# Fitting a helical minibinder to a Uma2 family endonuclease

The site on this Uma2 family endonuclease from Cytophagales posed a mixed chemical problem. A helix carrying both aromatic and acidic side chains lay beside a loop in which greasy residues were interspersed with charged ones. A binder had to cover nonpolar surface without stranding those charges away from water.

Target sequence: METIVLKDRVTKKMTDEEFLWFCLENKDLRIERNSNLEVLIMSPVTSLSGFWNMEVSRQLANWAVEQKKGIAFDSSTGFTLPDRSVLSPDASWVSKTKWRSLSEEDQNKFAPICPEFVIEIKSKSDSLQDLQAKMKTWIDNGAQLAWLIDPFQKKSFIYKSNRETIEIEGFDKKLKGEGLVEGFVLDLNLIKL

Starting binder, 63 residues: MDIEEILVKILLELFRAQRKIEKEIKKKGKSPEDPFILIIIRRIFKRLSKIVIKLIIELAKRS

All structures here were computed, and each change in binding reflects a prediction model's assessment of the interface rather than a measurement. Each candidate was built from, and compared with, the best design so far, called the parent.

## The first helix and the target's loop

The binder edit V8S left predicted affinity essentially unchanged. The model could not place the binder reliably with either valine or the smaller, polar serine, so there were no contacts to interpret. V8 stayed.

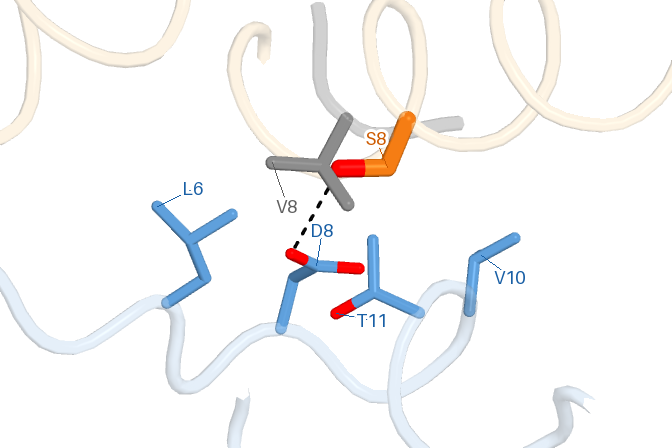
V8S near target L6, D8, V10 and T11, with the old side chain gray, the new one orange and target residues blue. The close-ups each come from a single predicted structure, whose polar contacts are dashed; the text counts only contacts that most of the models share.

With L12M, also in the first helix, predicted affinity increased. The binder now took up a credible position, with its M12 resting against target M14. Methionine is longer and more flexible than branched leucine, which may have let it reach that nonpolar partner. This candidate became the parent.

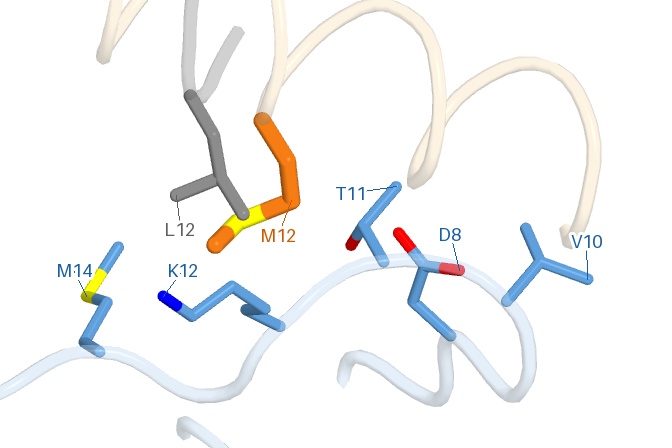
L12M with target D8, V10, T11, K12 and M14.

The paired edits F15R and R16W caused a large decrease in predicted affinity and were discarded. In the parent, binder F15 lay among target M14, E18, W21 and F22, while binder R16 formed a salt bridge with target E18 and hydrogen-bonded to the backbone of target K12. The candidate had no dependable placement. Putting charge in an aromatic patch and removing a polar anchor could each have been responsible.

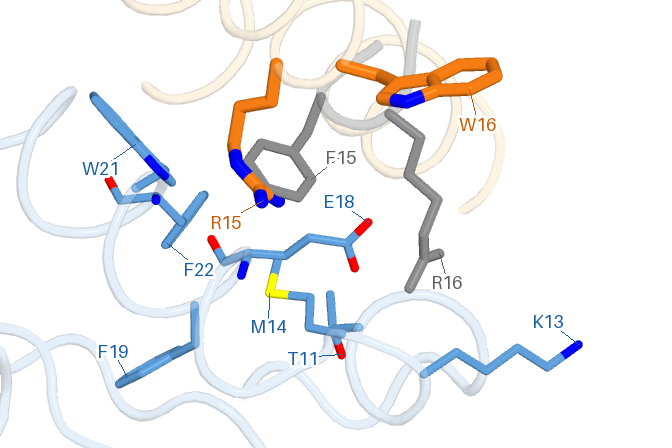
F15R and R16W with target K13, M14, E18, W21 and F22.

M12Q also lowered predicted affinity sharply, so methionine was kept. The contact with target M14 gave way to an uncertain docking. Glutamine has roughly methionine's reach but ends in a polar amide. Taken with the leucine result, this suggested that the position needed both reach and nonpolar character.

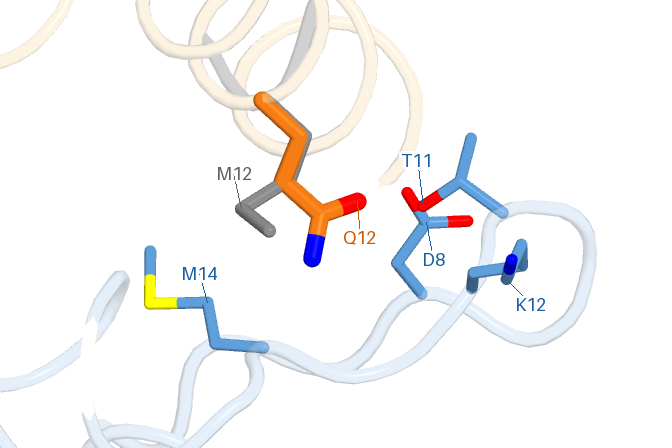
M12Q, laid onto the parent's pose, with target D8, T11, K12 and M14.

Predicted affinity rose substantially with K9I. Binder K9 had only grazed target D8, V10 and T11, whereas isoleucine settled against V10, and binder E5 gained a hydrogen bond to the backbone of target R9. A compact hydrocarbon probably suited the valine better than a mobile, charged chain did. The edit was carried forward.

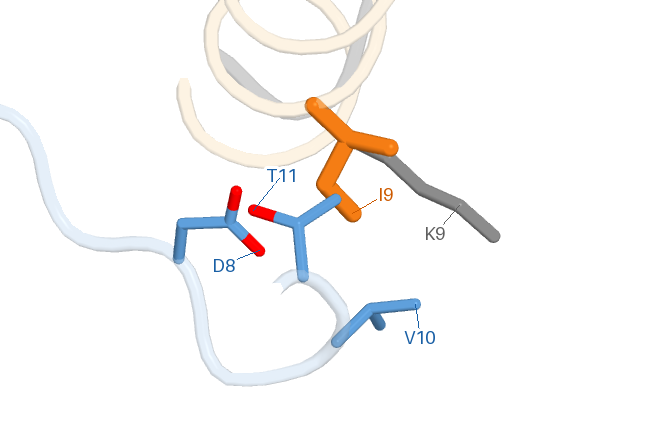
K9I with target D8, V10 and T11.

## Around the target's aromatic helix

F15Y added just a hydroxyl, and predicted affinity decreased greatly. The tyrosine kept target W21 and F22, reached E25 and hydrogen-bonded to N26, but left M14 and E18. The whole binder shifted. Its E5 and V8 met target V10 and its I53 met target F22, while the I9–V10, V8–L6 and E5–R9 binder–target contacts disappeared. Satisfying the hydroxyl may have pulled the helix out of a better fit. F15 was retained.

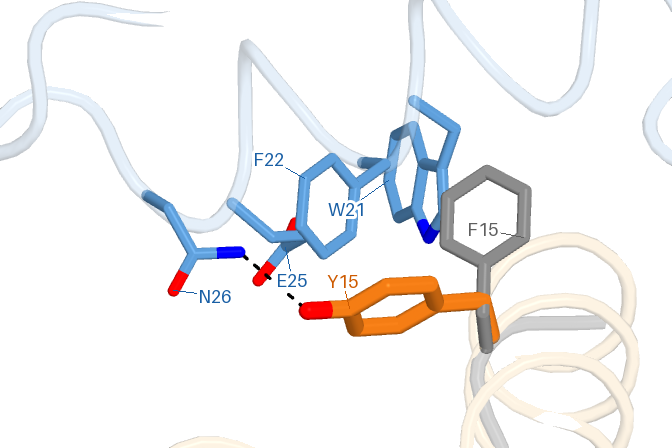
F15Y, with the old binder laid onto the new pose, beside target W21, F22, E25 and N26.

In the binder's second helix, K50H brought a steep drop in predicted affinity. Lysine had donated hydrogen bonds to target N26 and the backbone of E25, and with histidine the model no longer found a trustworthy arrangement. The shorter, stiffer and mostly neutral ring presumably could not stand in for lysine's amine. The parent stood.

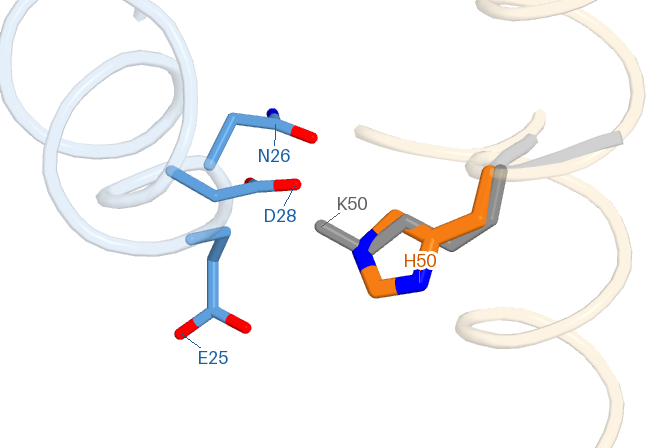
K50H with target E25, N26 and D28.

At the same position, K50L likewise decreased predicted affinity by a wide margin and was dropped. Leucine cannot donate a side-chain hydrogen bond, and it merely brushed target N26. Binder K46 picked up a bond to the backbone of target E25, evidently without compensating. Both replacements pointed to a need for a long donor here.

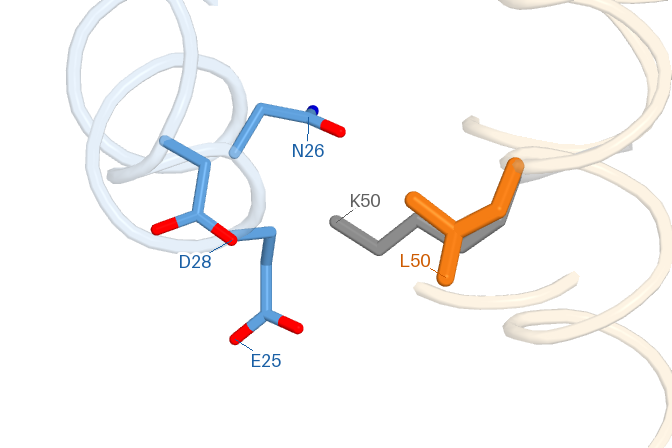
K50L with target E25, N26 and D28.

## The second helix and the target's N-terminus

Trimming the second helix with I57V cut predicted affinity heavily, so isoleucine remained. Valine still touched target I4, and binder I56 gained contact with target L6, but binder E5 lost its hydrogen bond to the backbone of target R9. The missing carbon may have loosened the fit, although these contacts did not fully explain so large an effect.

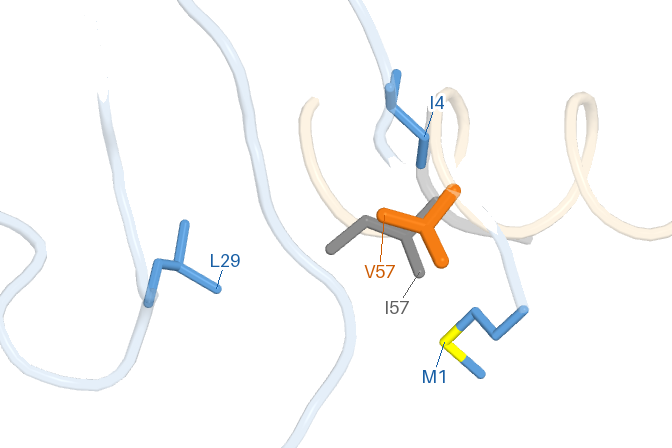
I57V with target M1, I4 and L29.

## Both helices along the aromatic patch and the loop

Together, Q18A and R19F in the first helix increased predicted affinity. Binder Q18 had hydrogen-bonded to target E25, and the alanine instead sat against target W21. Binder R19 had formed salt bridges with target E17 and E18 while touching E18 and W21, and phenylalanine lay against all of these without the charge. Binder E5 and I9 also gained contact with target D8, as did binder M12 with target L6.

Nonpolar cover for the tryptophan seemed to outweigh the lost polar bonds, though neither edit was tested alone. Both passed into the new parent.

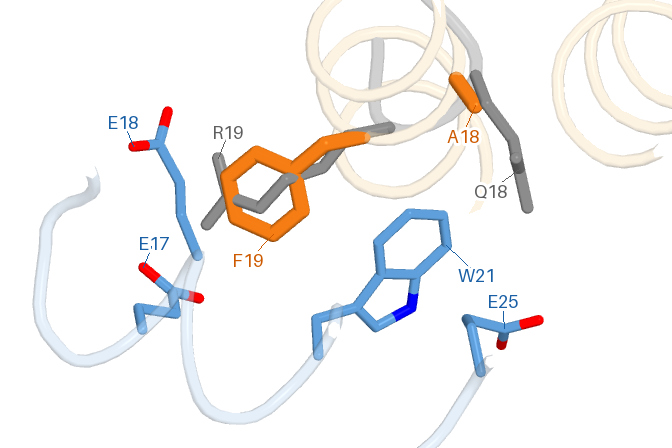
R19F and Q18A with target E17, E18, W21 and E25.

A large fall in predicted affinity followed E22Q and I56L, one in each helix. Glutamine touched target W21 as glutamate had, and leucine added target D8 to the existing L6 contact. The binder moved, however, bringing its M12, R16 and S49 into new interactions with target V10, E18 and N26, respectively. Meanwhile binder E5 lost target D8 and the R9 backbone, and binder V8 lost target L6. That weakened hold on the loop may have been the cost, but it could not be assigned to either edit. Neither was kept.

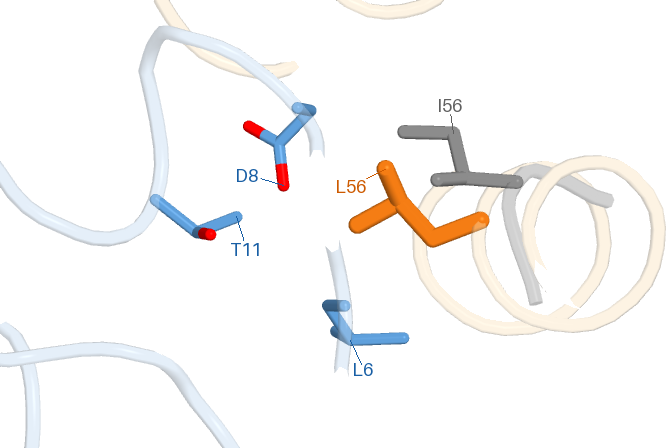
I56L, with the old binder laid onto the new pose, beside target L6, D8 and T11.

Combining F15A with K23F in the first helix left predicted affinity far below the parent's, and the pair was rejected. Binder F15 had filled the patch of target M14, E18, W21 and F22, and binder K23 had leaned on target E17 and formed a salt bridge with it. Without them the binding position became uncertain. Losing the ring, the charge pair or both could have accounted for this.

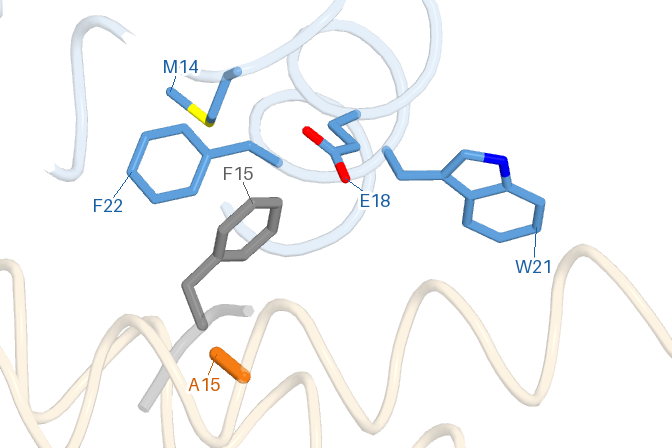
F15A with target M14, E18, W21 and F22.

The second-helix edits V52L and I56L decreased predicted affinity markedly. Binder V52 had made no consistent contact, and its replacement only skimmed target F22. Binder L56 spread from target L6 to D8, T11 and F22, while binder E5 lost target D8. Touching more residues thus did not mean a better fit. I56L had now appeared in two poor candidates, which made it suspect, but it was never isolated. The parent was unchanged.

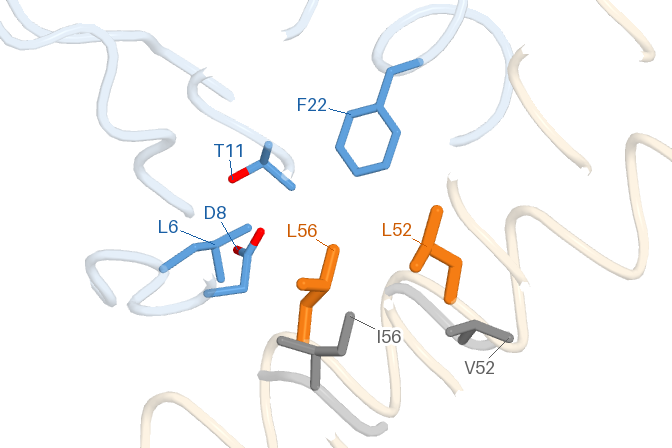
I56L and V52L, with the old binder laid onto the new pose, beside target L6, D8, T11 and F22.

## The binder's C-terminal end

With I57F, predicted affinity again decreased sharply. Isoleucine had nestled against target I4, but the phenylalanine candidate could not be docked with any certainty. Since the smaller valine had also fared badly, this spot appeared to select for size and shape as well as hydrophobicity. I57 stayed.

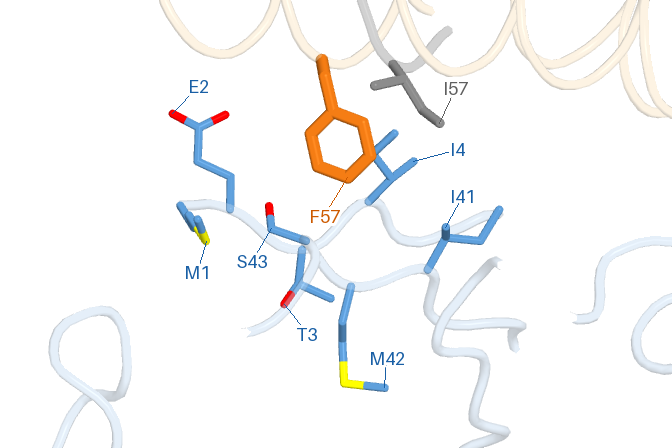
I57F with target M1, I4, I41 and M42.

K61R made no appreciable difference to predicted affinity. Arginine lay against target M1, which lysine had scarcely reached, and binder I57 gained contact with target I41. These additions at the rim apparently contributed little, and the edit was not adopted.

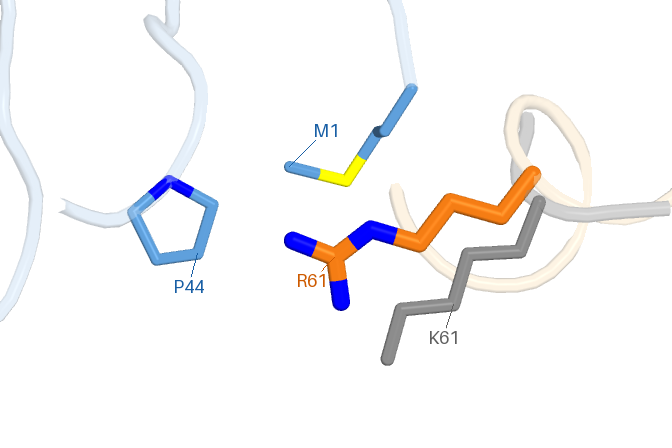
K61R with target M1 and P44.

## What the target asked of a binder

The best design carried K9I, L12M, Q18A and R19F. Its predicted affinity was far above that of the start, and its interface was modelled with confidence.

Final binder: MDIEEILVIILMELFRAAFKIEKEIKKKGKSPEDPFILIIIRRIFKRLSKIVIKLIIELAKRS

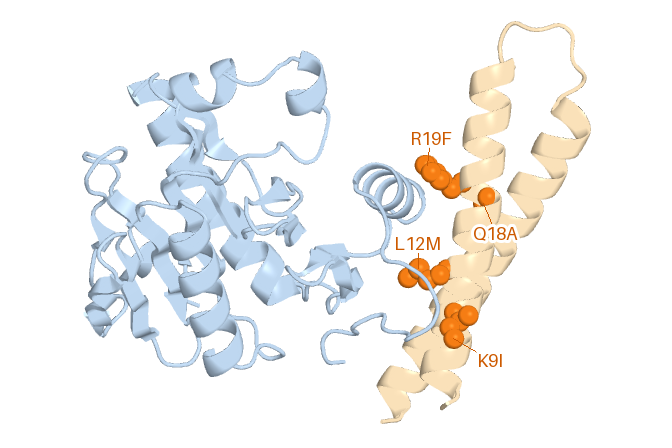
The final complex, with the target pale blue, the binder pale orange and side chains that differ from the start as orange spheres.

The predictions favored a nonpolar strip along the binder's first helix. It comprised isoleucine at 9 against target V10, flexible methionine at 12 against target L6, T11 and M14, and phenylalanine at 15 among target M14, W21 and F22. Alanine at 18 and phenylalanine at 19, favored as a pair, extended the cover over target W21. On the second helix, isoleucine at 57 suited target I4, while binder I53 and I56 met target F22 and L6.

Polar groups bordered that strip. Lysine at binder position 50, bonded to the backbone of target E25, had the most direct support. Binder E5, R16, K23 and K46 formed salt bridges with target R9, E18, E17 and E25, respectively, though none was edited alone.

The predictions argued against a polar side chain at binder position 12, a hydroxyl on the ring at 15, shorter replacements for K50, and either shrinking or enlarging I57. They also favored preserving the hold on target residues L6 to V10, since new contacts elsewhere repeatedly failed to make up for losses along that loop.